# A helical minibinder against a (2Fe-2S)-binding protein

## The starting interface

The target was a (2Fe-2S)-binding protein from Actinomycetes, possibly one domain of a longer chain. Proteins of this class hold an iron-sulfur cluster through cysteine side chains. The binder was an 82-residue helical minibinder.

Target sequence: MTAEAIRVARTDATGNTVLEVEIYGSTHVLDWPPGKKLLDVLLDAGIDAPYVCRESACATCICSVKSGQTRMLMNESLIDSEVADGFTLACQTLPESDRVQIFFDG

Starting binder: GELSREELEELKERYKRLMAEALDKLIEEYGLEDEAEEIKRAFERAFDRNMDKVGGDPHEIEKTAKKIFMKRVRVLERRARR

Here is the predicted structure of the unmutated complex.
Amino acid sequence: MTAEAIRVARTDATGNTVLEVEIYGSTHVLDWPPGKKLLDVLLDAGIDAPYVCRESACATCICSVKSGQTRMLMNESLIDSEVADGFTLACQTLPESDRVQIFFDG
Amino acid sequence: GELSREELEELKERYKRLMAEALDKLIEEYGLEDEAEEIKRAFERAFDRNMDKVGGDPHEIEKTAKKIFMKRVRVLERRARR
């Protein structure tokens, strides 16, 4: 087990991001564990978030980061300026701050 | 004859071309001309990836094309508001 894996294991119990997501006219507040993709958090919570490929290529899971910090594991479908403007792919998005607000536009 | 692979590819290419042309007009309307080539390439990549998953049903091709196009339109609209 690497030192990085040990650090991740020690922070899971206390290191969850607070996720606020607005989708389909409703707002949800969820726990977002480090290392879990945004799409998986939403689907596991029973929220019918949009996706097709889950591989960053199709852009179906596009959403907006309204506040907080995130990163993407892979990105084949958003250009750099769109990422800078706050767009992200839910199927690839990990949290990088204590609180993140997400908006799905349809 | 039978349903042609050539005919299906031509249909997909026609949608892709028409929608890329529509995006060019929206890009200009929204003042994003400096990024037009990048935006259009991103649309075309997403289009091709989605069309790889849609069989030979022309109705599903049209539905998928509209879905991908509208996702790009929504992104442009949000950027234009700022």

Helices 2 and 3 of the binder made the modelled contacts. On helix 2, E35 and E38 rested on target I79, R49 formed a salt bridge with target E55, and A46 and N50 met target C58. On helix 3, R72 and R79 paired with target E82 and D85 respectively, V75 lay against target I62, E82 and F87, and R78 paired with target D105. The site was therefore a mixture of acidic side chains and small nonpolar patches.

At each step, one or more replacements were made in the best design so far, called the reference. Structures and outcomes alike were computed, not measured: every verdict on binding is a prediction drawn from a modelled interface.

## Helix 3 against the S81–F87 segment

The first step was R79->M, near the end of helix 3. It was predicted to destabilize the complex strongly, and the reference was kept. R79 had bridged to target D85, hydrogen-bonded to S81 and lain along E82 and F87. The variant's placement was too uncertain for its new contacts to be read. Methionine has no charge to offer D85, which probably explains much of the loss.

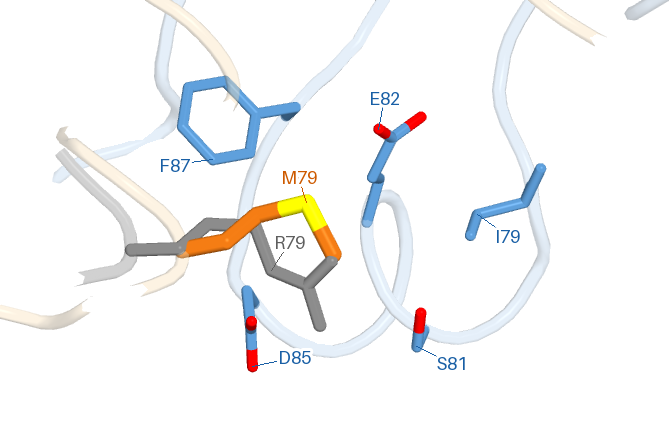
Close-up of R79->M, with the old side chain gray, the new one orange and target residues I79, S81, E82, D85 and F87 blue; the variant is laid onto the earlier pose. Dashes in these pictures mark polar contacts in a single prediction; the discussion ignores those that don't recur across predictions.

The next step joined A46->M/N50->L/R79->Q, two replacements on helix 2 and one on helix 3. The trio was predicted to destabilize the complex, so the reference did not change. A46 had rested on target C58, N50 had hydrogen-bonded to that residue's backbone, and R79 had made the contacts described above. No reliable arrangement emerged for the variant. Glutamine is polar but uncharged, so the lost pairing with D85 may have contributed, though the three effects cannot be separated.

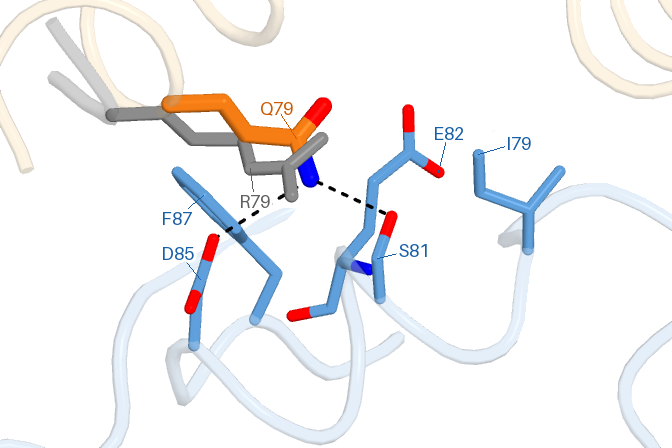
Close-up of R79->Q, with target residues I79, S81, E82, D85 and F87.

## Helix 2 and the cysteine loop

L32->F lay on helix 2, away from the target. This step was predicted to stabilize the complex, and the variant became the reference. Neither leucine nor phenylalanine made a lasting contact with the target, so the interface does not explain the gain.

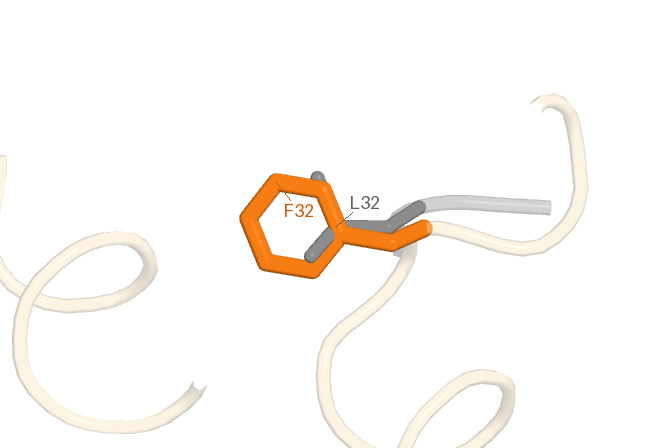
Close-up of L32->F, with no target residue close enough to be drawn.

I39->L/N50->E changed two helix 2 positions. The pair was predicted to leave stability about the same, and the reference was retained. L39 kept the contact with target I79 and added E82. N50 had hydrogen-bonded to T60 and to the backbone of C58; E50 instead lay against V52, C53 and C58. Elsewhere, binder K53 gained a salt bridge with target E55, while R74 lost its contact with D105. Gains and losses may simply have offset one another.

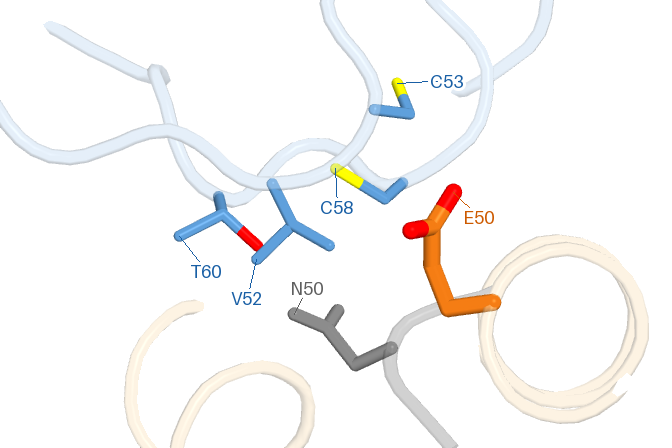
Close-up of N50->E, with target residues V52, C53, C58 and T60.

K67->F, on helix 3, was then tried alone. It was predicted to destabilize the complex, and the reference stayed in place. K67 had made no lasting target contact, whereas F67 reached V52, C58 and T60. In exchange, binder R49 lost its contact with C58, N50 its hydrogen bond to T60, and R82 its contact with D85. The new aromatic surface presumably did not repay those losses in this setting.

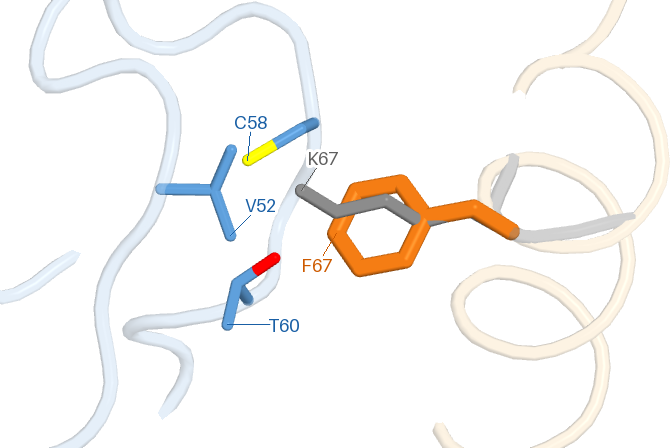
Close-up of K67->F, with target residues V52, C58 and T60; the old binder is laid onto the new pose.

## From the F87 patch to the interface edges

V75->K placed a lysine in the middle of helix 3's contact face. The complex was predicted to be strongly destabilized, and the replacement was not carried forward. V75 had lain against target E82 and F87, but the variant's pose was too uncertain to interpret. A likely reason is that a charged lysine is a poor substitute for a nonpolar side chain beside F87.

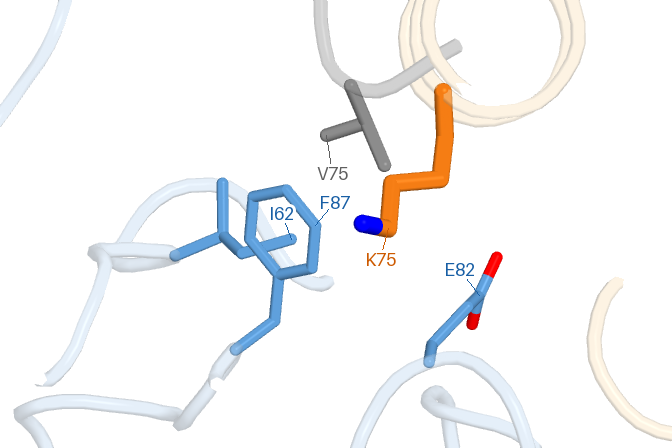
Close-up of V75->K, with target residues I62, E82 and F87.

R49->M/K71->Y paired a helix 2 position with one on helix 3. Together they were predicted to destabilize the complex, leaving the reference as before. R49 had bridged to target E55 and E76; M49 kept only contacts with A57 and E76. At position 71, contact moved from I62 to T60. Although K53 gained a bridge to E55, methionine could not replace the paired charges of R49, a plausible part of the loss. The share due to K71->Y remained unknown.

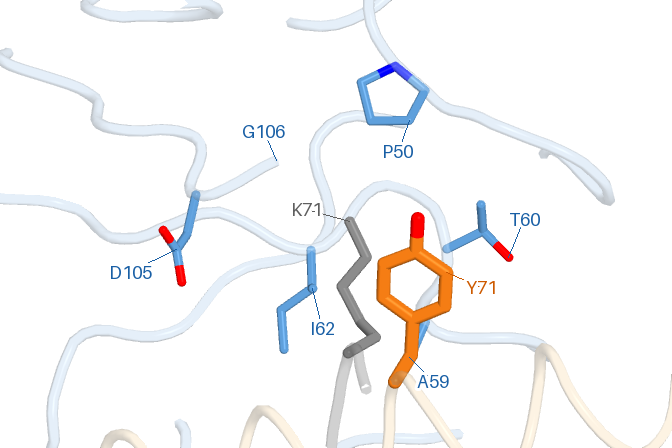
Close-up of K71->Y, with target residues P50, A59, T60, I62, D105 and G106.

E38->M/A42->S/R82->Y spanned helix 2 and the binder's C-terminal loop. This trio was predicted to destabilize the complex strongly, and the reference was kept. E38 had rested on target I79, A42 had only grazed S77 and I79, and R82 had formed a salt bridge with D85. The variant gave no dependable pose. Losing the charge at position 82 may have mattered, but no single replacement can be blamed.

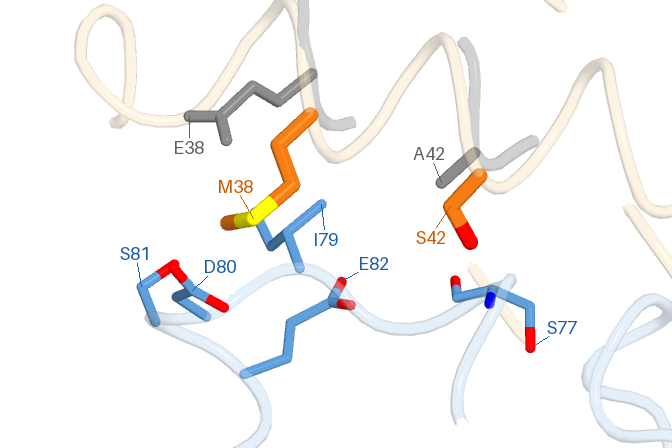
Close-up of E38->M and A42->S, with target residues S77, I79, D80, S81 and E82; the variant is laid onto the earlier pose.

## The cysteine loop and its acidic rim

E6->R/A46->G/K67->F combined a distant helix 1 position with two nearer the interface. The set was predicted to stabilize the complex and became the new reference. Residue 6 touched nothing on the target before or after. A46 had rested on C58, while G46 only brushed A57 and E76; F67 lay against V52 and C58. The binder also shifted, with K53 bridging to E55 and I68 reaching C58. Since K67->F alone had been unfavorable, its companions evidently mattered, but which one did is unresolved.

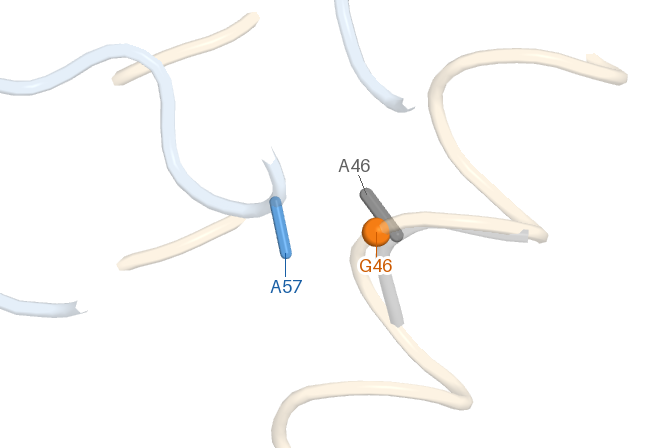
Close-up of A46->G, with target residue A57; the old binder is laid onto the new pose.

R49->Y tested the helix 2 arginine on its own. It was predicted to destabilize the complex, so the reference remained unchanged. Y49 contacted target C53 and A57 and hydrogen-bonded to E55, but R49's salt bridges with E55 and E76 were gone. The pose shifted as well, and K53 lost its own bridge to E55. Tyrosine's neutral ring probably could not make up for a positive charge between two acids.

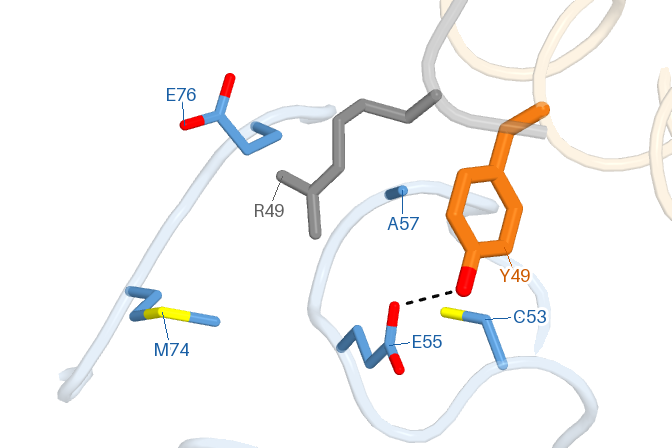
Close-up of R49->Y, with target residues C53, E55, A57, M74 and E76.

## Around K71, R74 and the D105 loop

E35->P/K71->P/R74->Q put two prolines into helices and shortened the reach at a third position. The set was predicted to destabilize the complex strongly and was set aside. E35's contact with target I79 and hydrogen bond to S81 vanished. P71 still touched T60, and A59 too, but Q74 lost R74's hydrogen bond to the backbone of G106. Proline disrupts helices, a likely cause of trouble, though the trio does not show which replacement cost most.

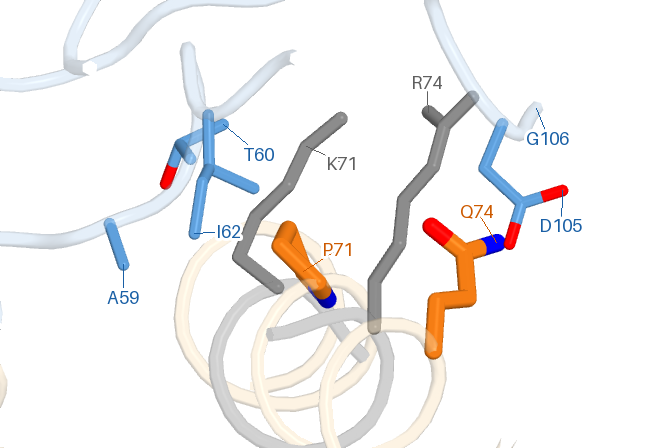
Close-up of K71->P and R74->Q, with target residues A59, T60, I62, D105 and G106; the old binder is laid onto the new pose.

K71->I/R74->Y altered the same stretch of helix 3. The pair was predicted to destabilize the complex, and the reference was kept. I71 touched A59 where K71 had touched T60. Y74 lay against I62 and D105 but lost the hydrogen bond to G106's backbone. F67 also left V52 and C58 for T60. The added nonpolar surface perhaps did not offset the lost polar contact, but the two replacements were not separated.

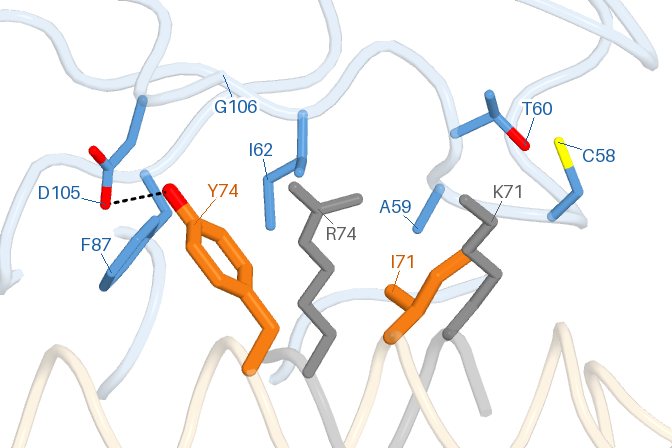
Close-up of K71->I and R74->Y, with target residues C58, A59, T60, I62, F87, D105 and G106.

R81->M changed a single residue late in helix 3. It was predicted to destabilize the complex, and the arginine was retained. R81 had formed a salt bridge with target D105, whereas M81 made no lasting contact. Loss of that charge pair offers the simplest explanation.

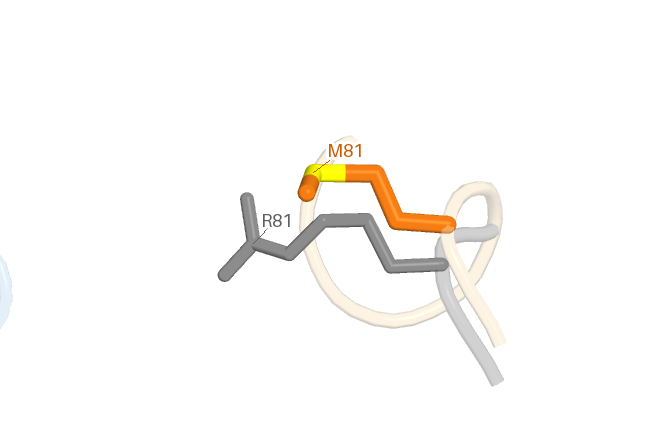
Close-up of R81->M, with no target residue close enough to be drawn; the old binder is laid onto the new pose.

R45->Y/K71->D/R72->H touched both helices. The combination was predicted to destabilize the complex strongly, and the reference stood. Y45 stayed near target E76, and D71 formed several hydrogen bonds with A59 and T60. H72, however, only grazed S77, losing R72's salt bridge with E82 and its hydrogen bond to S77's backbone. Removing positive charge near an acidic target probably hurt, though the damage cannot be assigned to one position.

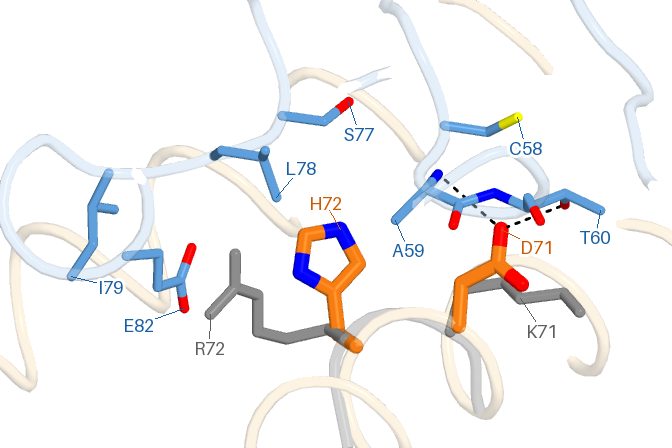
Close-up of K71->D and R72->H, with target residues C58, A59, T60, S77, L78, I79 and E82.

## Helix 2 between C58 and E76

N50->T was a single replacement facing the cysteine loop. It was predicted to stabilize the complex greatly, and the variant became the reference. N50 had only skimmed C53, A57 and C58; T50 settled against V52 and C58. F67 moved from C58 towards P50 and T60. Threonine is compact and partly nonpolar, which may suit this patch better than the more polar asparagine.

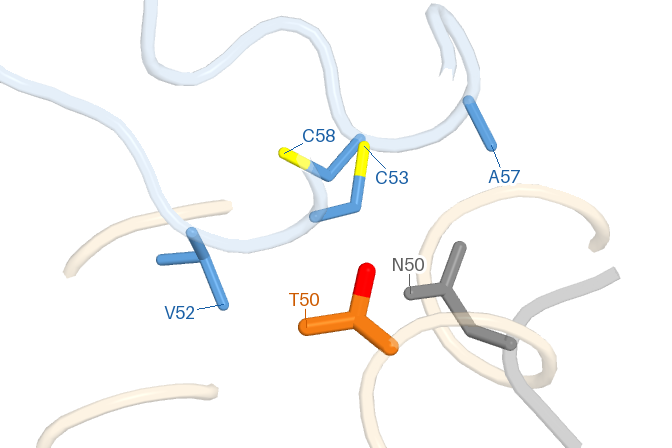
Close-up of N50->T, with target residues V52, C53, A57 and C58.

R45->Y/R78->T replaced one arginine on each helix. The predicted stability was about the same, and the reference was not replaced. Y45 hydrogen-bonded to the target's E76 and lay against it, where R45 had bonded to its backbone. T78 kept contact with F87 and hydrogen-bonded to D105 but lost R78's salt bridge. Binder R81 formed a bridge to D105 instead, which may have compensated.

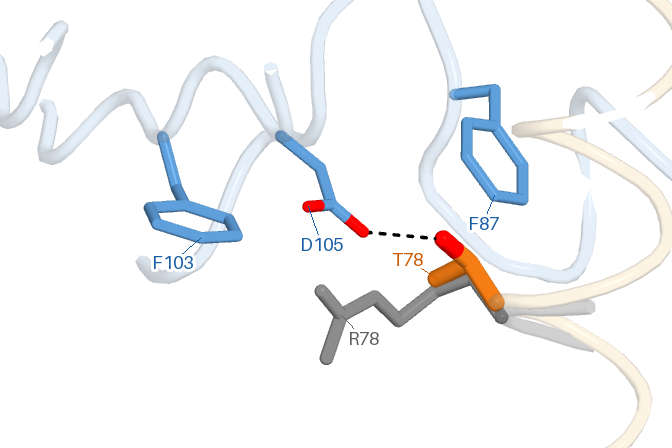
Close-up of R78->T, with target residues F87, F103 and D105.

## The E82–F87 edge

R72->L isolated a position changed earlier in company. It was predicted to destabilize the complex, so R72 was kept. The arginine had bridged to target E82 and hydrogen-bonded to the backbone of S77; leucine held no lasting contact. A nonpolar side chain cannot pair with E82, which fits the loss.

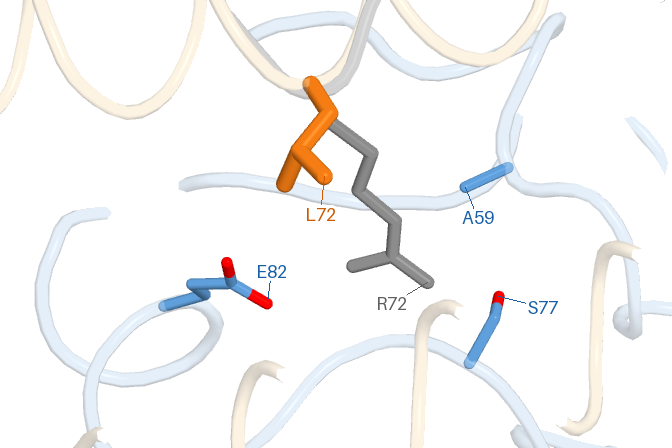
Close-up of R72->L, with target residues A59, S77 and E82.

V75->I/R79->T affected neighboring parts of helix 3's contact face. The pair was predicted to destabilize the complex, and neither replacement was carried forward. I75 preserved V75's contacts with I62, E82 and F87. T79 merely grazed E82, D85 and F87, losing the salt bridge with D85 and the hydrogen bond to S81. The shorter, uncharged threonine is therefore the likelier source of the loss.

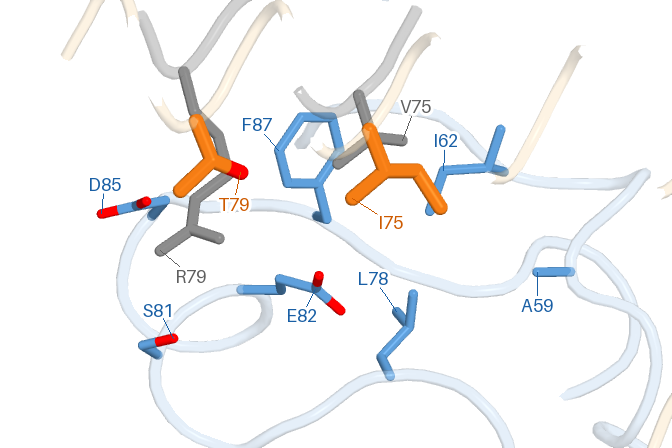
Close-up of V75->I and R79->T, with target residues A59, I62, L78, S81, E82, D85 and F87.

E28->R/R82->M combined a helix 1 position away from the target with the C-terminal loop. The pair was predicted to stabilize the complex and became the reference. Residue 28 made no lasting target contact in either form. R82 had only skimmed D85, while M82 rested on it. That modest contact does not fully explain the gain, nor can the two contributions be separated.

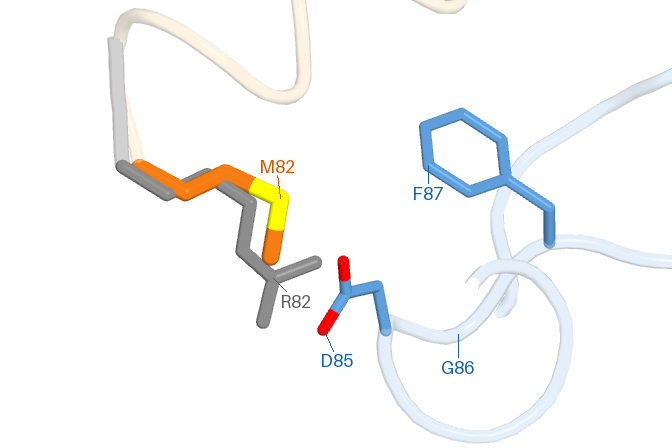
Close-up of R82->M, with target residues D85, G86 and F87.

## The final complex

This last reference was the best design overall, predicted to bind far more strongly than the start. It carried E6->R, E28->R, L32->F, A46->G, N50->T, K67->F and R82->M.

Final design: GELSRRELEELKERYKRLMAEALDKLIREYGFEDEAEEIKRAFERGFDRTMDKVGGDPHEIEKTAKFIFMKRVRVLERRARM

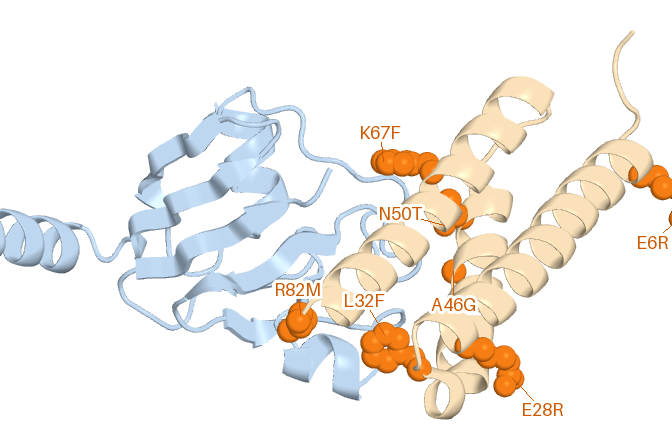
The whole final complex, with the target pale blue, the binder pale orange and the side chains that differ from the start shown as orange spheres.

## What this target wants from a binder

The predictions favored long, positively charged side chains opposite the target's acids. R79 was the clearest case: methionine alone was strongly unfavorable, and glutamine and threonine appeared only in losing combinations. R72, facing E82 and S77's backbone, and R49, between E55 and E76, also fared worse when replaced alone by leucine and tyrosine respectively. Around D105 the picture was more flexible: losing R81 was unfavorable, yet R78->T was tolerated alongside R45->Y when R81 could form the bridge.

Between these charges, the predictions favored fitted nonpolar contacts. Position 75 called for a side chain such as valine against I62 and F87, and lysine there was strongly unfavorable. Position 50 favored compact threonine beside V52 and C58. Phenylalanine at 67 could cover P50, V52 and T60, but its benefit depended on context, since it failed alone and succeeded only with E6->R and A46->G.

Other lessons are less certain. K71 touched P50, T60 and I62 in the final model, and every replacement there lost, but always in company. Helix 2 also used E35, E38, I39 and A42 around I79 and S77; prolines within the helices are best avoided. Finally, L32->F helped without touching the target, and E6->R and E28->R belonged to favorable combinations, so positions outside the interface merit testing even when contacts cannot explain their effect.